# Side-chain replacements in a minibinder against an XRE family regulator

The target was an XRE family transcriptional regulator from Bacteroidales.

Target sequence: MKLNRIRAVLEDKGISQTWLAKKLGRSFSTVNAYVCNRTQPNLTTLLEIAQLLSVDMKELITDETERTTI

Starting binder sequence: MSRPQVKRVGKAVMNVELYVYYGKLARENPGDEYAKRMERDARRMAREYLKSLDEEEIRAFVEIILEDGDEEQREAAKRFLKEVS

Structure prediction before any mutation:
């Protein structure tokens, strides 16, 4: 299930996963897992991502319609 | 650059990163069909987005890869750009 919109925001802003990984102090593998929705960041990490991407944390969470698609 | 223009560049960058990552994962794990599919899809999408970019967008793509990317991502980007030009 896709719970986060990190990929979409990175693409919209032209920001690389490699840059985000460096700024978070995390491996590329970890960030890629978030981007592909294989693993979800905890709320603290999600807030850090939102701050780095200059978006509200709610913009990184899928809305109800995105989650209810069969 | 307009918002749609930035988005296309971002998609090209993303798929180069995915191609490199899943390509490495597939080579390290030959039975991983998911990694193989992801690599193939990323290759196709990277080529499609790069073909759609104008000269200014290509420059933006190159700047991002050179500034942020690792050696494998730079080599992959170079190869893709030659293939689609």
């Amino acid at each position: 299930m896709k719970l986060n919109r990190i990929r979409a925001v990175l693409e919209d802003k032209g920001i690389s996963q490699t840059w985000l990984a460096k700024k978070l102090g995390r491996s590329f593998s970890t960030v890629n897992a978030y981007v592909c929705n294989r693993t979800q960041p905890n709320l603290t990490t999600l807030l850090e991502i939102a701050q780095l991407l200059s978006v509200d944390m709610k913009e990184l969470i899928t809305d109800e319609t995105e989650r209810t698609t069969i | 650059m307009s918002r749609p223009q930035v988005k296309r560049v971002g998609k090209a960058v993303m798929n180069v990163e995915l191609y490199v990552y899943y390509g490495k994962l597939a080579r390290e794990n030959p039975g991983d069909e998911y990694a193989k599919r992801m690599e193939r899809d990323a290759r196709r999408m990277a080529r499609e987005y790069l073909k759609s970019l104008d000269e200014e967008e290509i420059r933006a793509f190159v700047e991002i890869i050179l500034e942020d990317g690792d050696e494998e991502q730079r080599e992959a980007a170079k190869r893709f750009l030659k293939e689609v030009s």

All structures and binding effects described here were predicted by computation, and none was measured in an experiment.

## 1. K7→Y

K7, on the binder's first helix, formed a salt bridge with target D12. Replacing it with tyrosine gave a design that ranked worse, so the starting sequence remained the parent, the best design so far and the basis for the next. The variant could not be placed confidently on the target. A neutral ring cannot pair with a carboxylate as lysine does, which made the loss of charge a plausible cause.

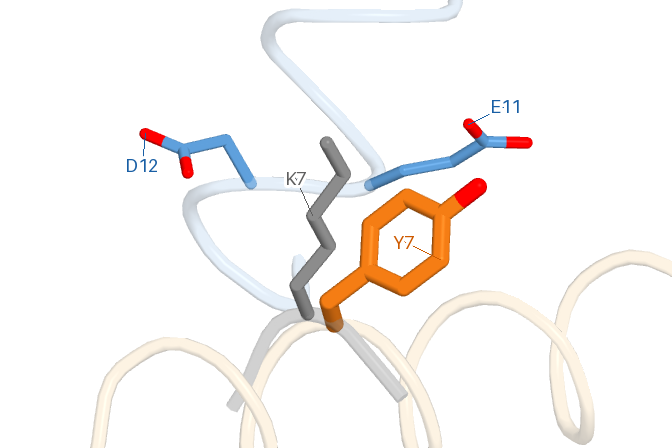
K7→Y is shown near target E11 and D12, with the old side chain in gray, the new one in orange and target residues in blue. Dashes in these pictures mark polar contacts in a single prediction; the text goes by what most predictions agree on, which may be fewer bonds.

## 2. G10→N

Binder G10, in helix 1, only grazed target E11 and G14. With asparagine in its place, predicted binding was essentially unchanged, and the parent was kept. N10 rested against target E11, but binder V6, V13 and M14 lost their packing with target K13, S16 and R7, respectively. The gain and the losses may have offset each other.

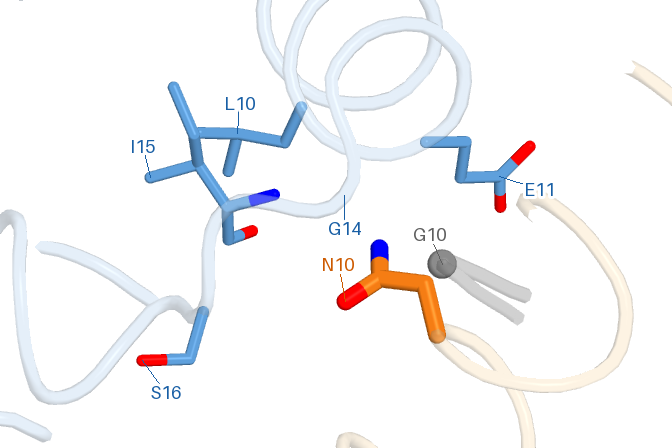
G10→N is shown with target L10, E11, G14, I15 and S16.

## 3. R3→H

Histidine replaced binder R3, a helix 1 residue with no lasting target contact. The design ranked about level with the parent and was set aside. H3 merely brushed target D12, while binder V13 lost its contact with target S16. The arginine's charge apparently contributed little here.

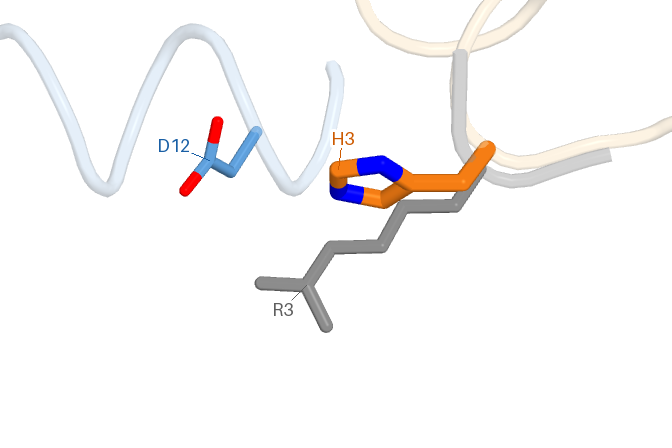
R3→H appears beside target D12.

## 4. E17→L

Binder E17, in helix 1, lay against target S16, Q17 and F28. It also hydrogen-bonded to the backbone of target Q17 and T18 and to the T18 side chain. The leucine design came out behind in the prediction and was dropped. No reliable binding arrangement emerged. Leucine offers a packing surface but no side-chain acceptor, so it probably left the target's hydrogen-bond donors without a partner.

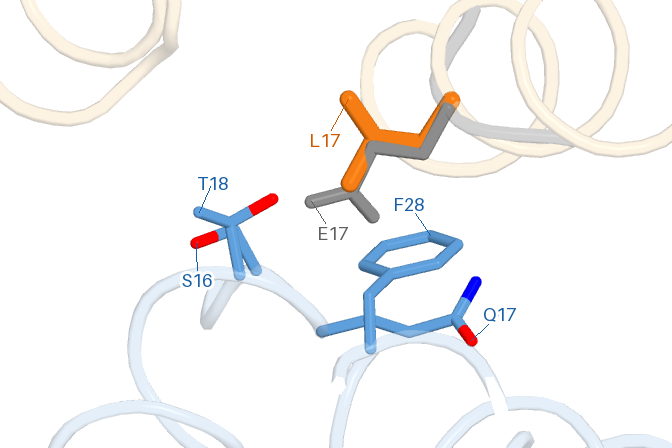
E17→L is laid onto the parent's pose beside target S16, Q17, T18 and F28.

## 5. K7→R

Binder K7, the salt-bridge partner of target D12, was next replaced with arginine. The calculation had no clear preference, and lysine stayed. Arginine preserved the bridge and added packing against target E11, although binder V13 no longer packed against target S16. Together with the tyrosine result, this suggested that positive charge mattered more than the exact shape of the group carrying it.

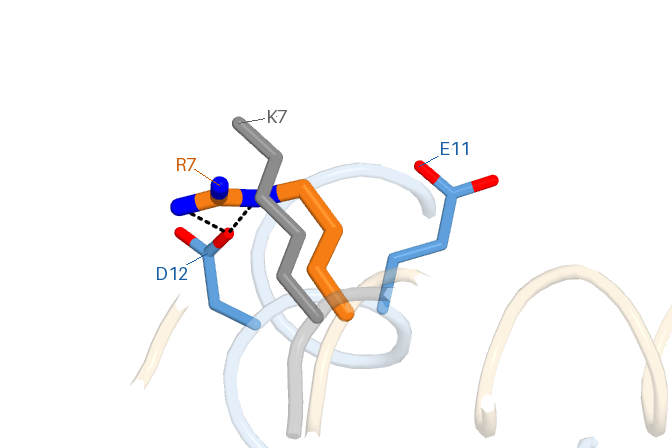
K7→R is drawn with target E11 and D12.

## 6. E17→N

Asparagine took the place of binder E17, which hydrogen-bonded to target Q17 and T18 and packed against S16 and F28. Predicted binding was greatly reduced, and the parent stood. The modelled complex was too uncertain to assign contacts. Polarity alone seemed insufficient: asparagine is shorter than glutamate and lacks the negative charge that suits a cluster of backbone NH and hydroxyl groups.

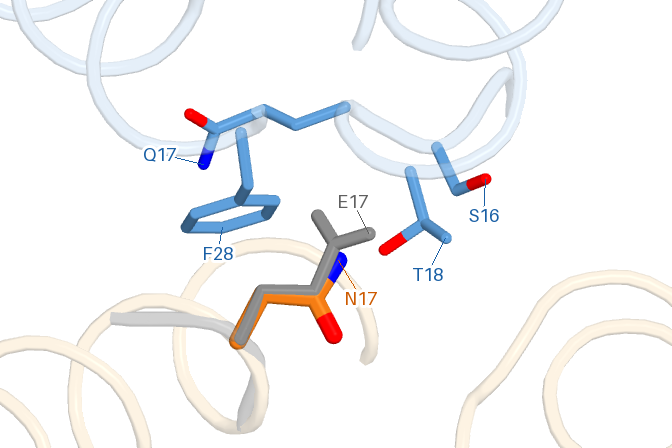
E17→N is superimposed on the parent's pose with target S16, Q17, T18 and F28.

## 7. N15→W

Binder N15 sat in helix 1 without a steady contact to the target. Tryptophan there was disfavored by the calculation and was not retained. The design had no dependable docked position, and the parent's contacts did not explain the decline. The large indole may have crowded its surroundings.

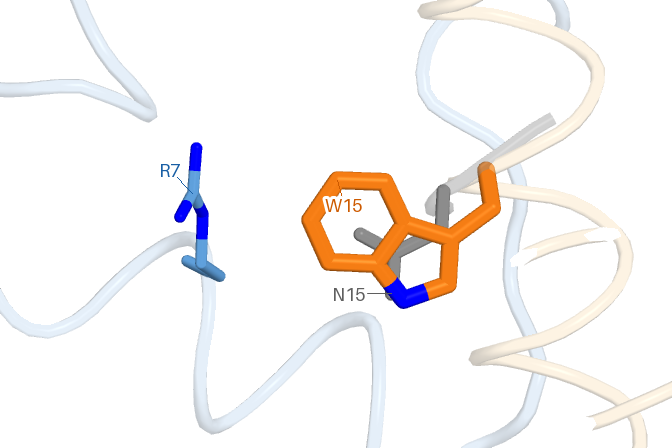
N15→W is shown near target R7.

## 8. M14→Q and E17→N

Two helix 1 residues were replaced together. Binder M14 packed against target R7, L10, E11 and V35, while binder E17 made the hydrogen bonds to target Q17 and T18. The design ranked far worse than the parent and was discarded, with no trustworthy placement on the target. Glutamine might suit methionine's partly nonpolar site poorly, but E17→N alone had already caused a large decline, so the effect of M14→Q could not be separated.

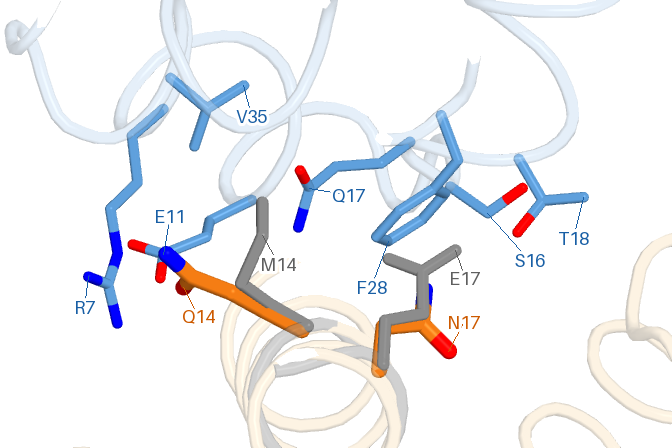
M14→Q and E17→N are laid onto the parent's pose among target R7, E11, S16, Q17, T18, F28 and V35.

## 9. E33→L

In the binder's second helix, E33 had no persistent contact with the target. Its replacement with leucine improved predicted binding, and this design became the parent. L33 made no steady contact either, but binder D68 in helix 3 gained packing against target S16, to which it already hydrogen-bonded. The benefit was presumably indirect, perhaps through the way the binder's helices settled against one another.

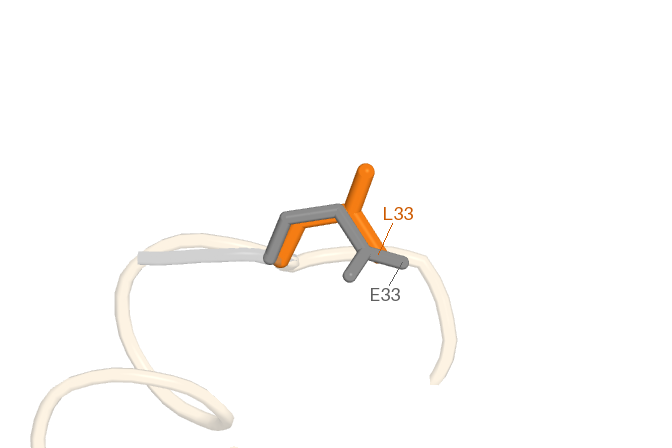
E33→L is shown with no target residue close enough to draw.

## 10. I65→M and E83→L

Methionine replaced binder I65 in helix 3, and leucine replaced binder E83 in helix 4. Neither original residue touched the target consistently. The design came out far ahead in the prediction, and both replacements were carried forward.

The new side chains also lacked steady target contacts. Elsewhere, binder Y22 gained packing against target N32 and C36, and binder Y21 lost its hydrogen bond to target S29. An adjustment within the fold may have changed how helix 1 met the target, but these contacts did not account for so large a gain, and neither replacement could be credited alone.

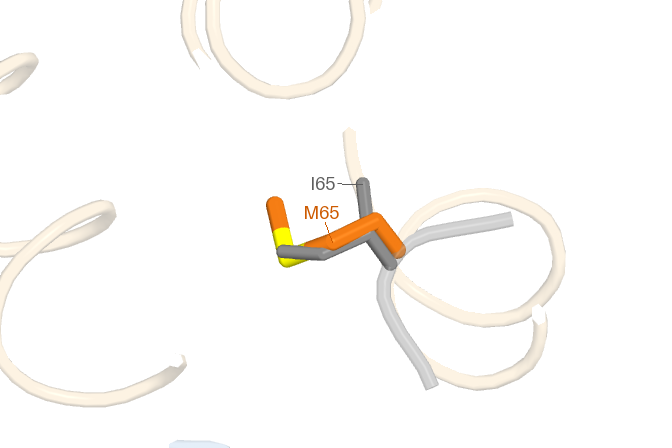
I65→M is pictured with no target residue near enough to include.

## 11. Y22→F

Binder Y22, in helix 1, hydrogen-bonded to target N32 and R38 and lay against N32 and C36. Phenylalanine at this position was favored by the calculation, giving a new parent. F22 kept the packing and gave up the hydrogen bonds. The ring therefore appeared to be the useful part. A hydroxyl must shed water to enter an interface, and its bonds here may not have repaid that cost.

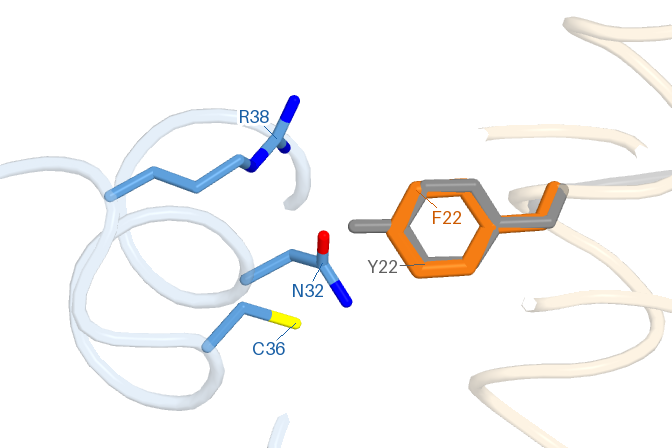
Y22→F appears with target N32, C36 and R38.

## 12. Y34→Q

In the parent, Y34 of helix 2 rested against target R38. A glutamine replacement ranked about the same and was not adopted. Q34 had no stable target contact, while binder Y21 regained its hydrogen bond to target S29. Either the contact with R38 was worth little or the restored bond compensated for it.

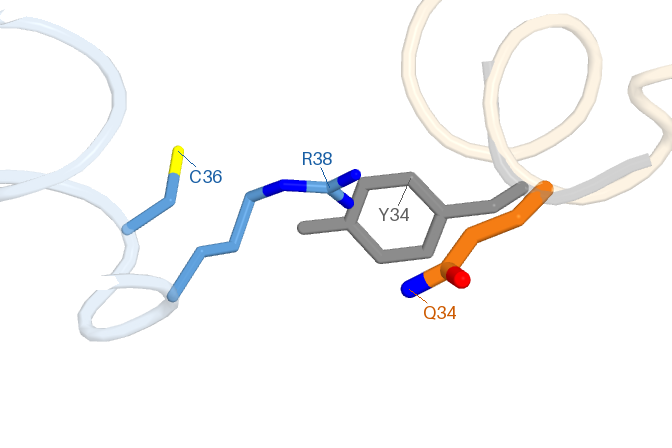
Y34→Q is shown beside target C36 and R38.

## 13. L18→Q

Binder L18, in helix 1, made only glancing contact with target R7, Q17, N32 and C36. Glutamine left predicted binding about where it was, so leucine remained. Q18 hydrogen-bonded to target Q17 and N32, and binder N15 gained a hydrogen bond to target R7. These bonds probably replaced similar ones to water, leaving little net benefit.

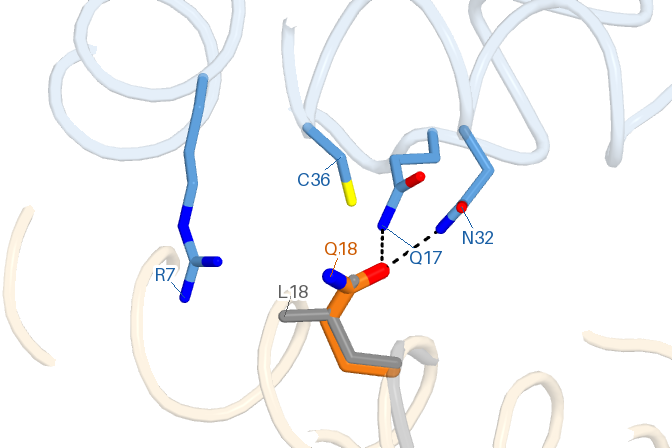
L18→Q is drawn among target R7, Q17, N32 and C36.

## 14. V6→L

Binder V6, early in helix 1, packed against target K13. The leucine design came out roughly even with the parent, which was retained. L6 kept that contact and also reached target G14. The site seemed to have room for a larger aliphatic group without rewarding the extra surface.

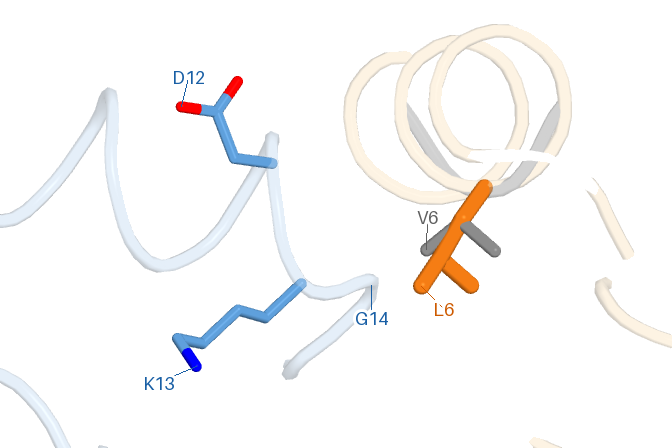
V6→L appears near target D12, K13 and G14.

## 15. E17→D

In this parent, binder E17 packed against target S16, Q17 and F28 and hydrogen-bonded to both the backbone and the side chains of Q17 and T18. Aspartate was strongly disfavored by the calculation, and glutamate stayed. The variant's position on the target was uncertain. Because aspartate keeps the charge but is one methylene shorter, the result implied that the carboxylate also needed glutamate's reach.

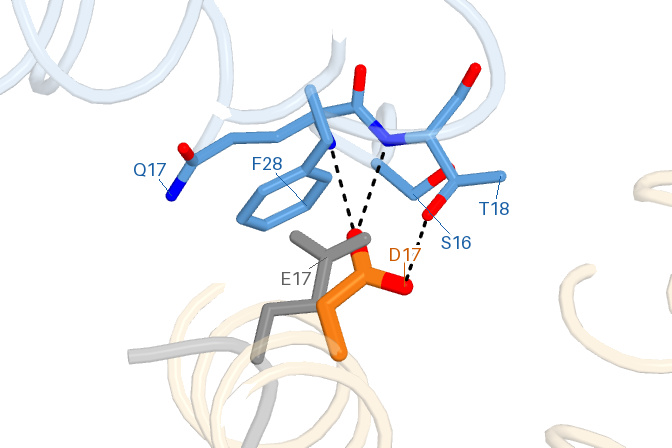
E17→D is shown with target S16, Q17, T18 and F28.

## 16. Y34→R

Arginine replaced binder Y34, whose side chain leaned on target R38. The ranking hardly moved, and the parent was kept. R34 made no lasting target contact, binder Y21 recovered its hydrogen bond to target S29, and binder F22 lost its packing against target N32. As with glutamine, the tyrosine's contact appeared dispensable.

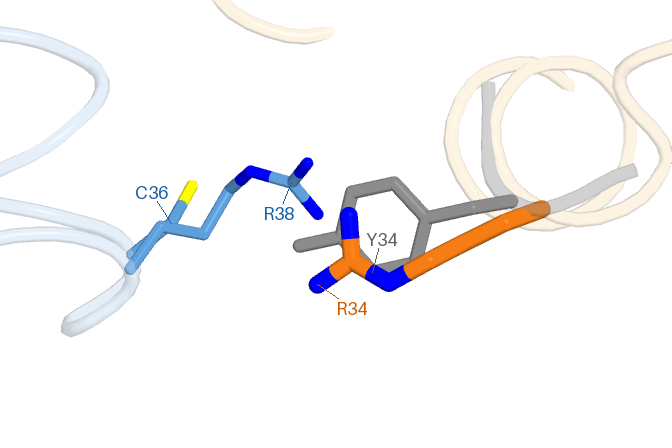
Y34→R is pictured near target C36 and R38.

## 17. E17→F

Binder E17, which adjoined target F28 and hydrogen-bonded to target Q17 and T18, was replaced with phenylalanine. This design fell far behind in the prediction and was dropped. It yielded no convincing bound arrangement. Any aromatic pairing with target F28 presumably could not make up for putting a bulky ring where the target presented hydrogen-bond donors.

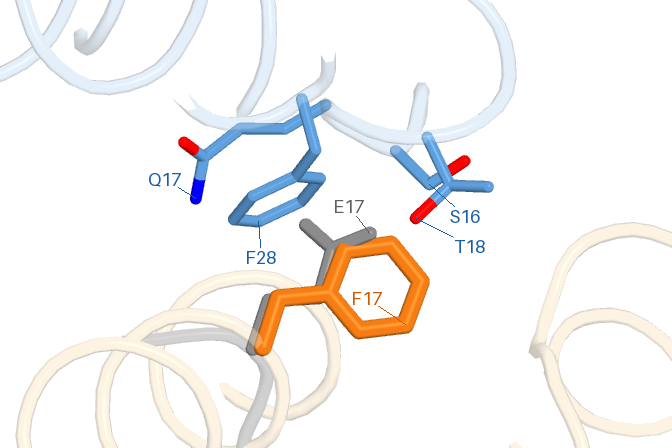
E17→F is overlaid on the parent's pose with target S16, Q17, T18 and F28.

## 18. L18→H

Histidine replaced binder L18, which lightly touched target R7, Q17, N32 and C36. Predicted binding showed no clear change, and the parent stood. H18 hydrogen-bonded to target Q17 and N32, while binder Y21 and Y34 gained hydrogen bonds to target S29 and R38, respectively. As with glutamine here, the cost of removing water from polar groups may have cancelled the gain.

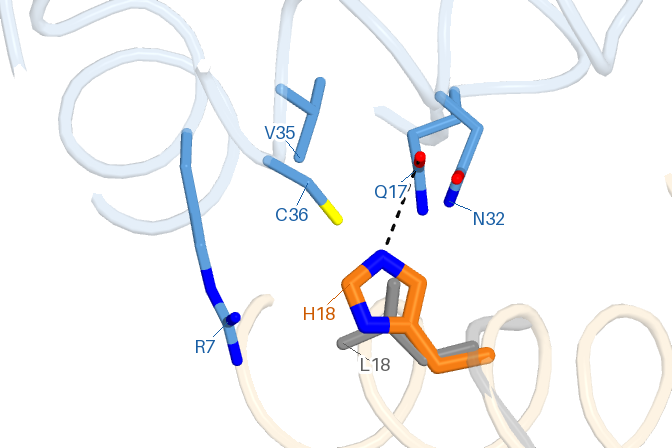
L18→H is shown among target R7, Q17, N32, V35 and C36.

## The final design

The best design came from step 11 and carried Y22→F, E33→L, I65→M and E83→L. It ranked far better than the starting binder, and its interface was predicted with confidence.

Final binder sequence: MSRPQVKRVGKAVMNVELYVYFGKLARENPGDLYAKRMERDARRMAREYLKSLDEEEIRAFVEIMLEDGDEEQREAAKRFLKLVS

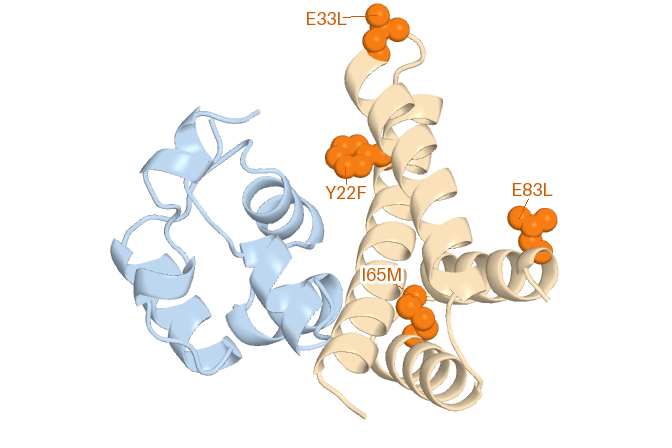
The whole final complex is shown with the target in pale blue, the binder in pale orange and the side chains that differ from the start as orange spheres.

## What the predictions favored for this target

Binder helix 1 carried most of the modelled interface, and its clearest preference was glutamate at position 17, facing target Q17 and T18. Leucine ranked worse there, and asparagine, aspartate and phenylalanine far worse, suggesting a need for both the carboxylate and its reach. The predictions also favored lysine or arginine over tyrosine at binder position 7, opposite target D12, and phenylalanine over tyrosine at position 22, against target N32 and C36.

Other contacts persisted from start to finish without being tested individually. Binder M14 lay against target R7, L10, E11 and V35, binder Y21 against target F28, S29 and N32, and binder K11 formed a salt bridge with target E11. From helices 3 and 4, binder D68 and Q73 hydrogen-bonded to target S16 and T18, respectively.

Away from the interface, the calculation favored leucine at binder position 33 and the pair M65 and L83, probably through effects on the fold. Binder positions 3, 6, 10, 18 and 34 tolerated the replacements tried without benefit, even when hydrogen bonds were added. Overall, the predictions favored keeping the binder's charged contacts alongside its nonpolar packing, and avoiding tryptophan at position 15, tyrosine at position 7 and, above all, the loss of glutamate at position 17.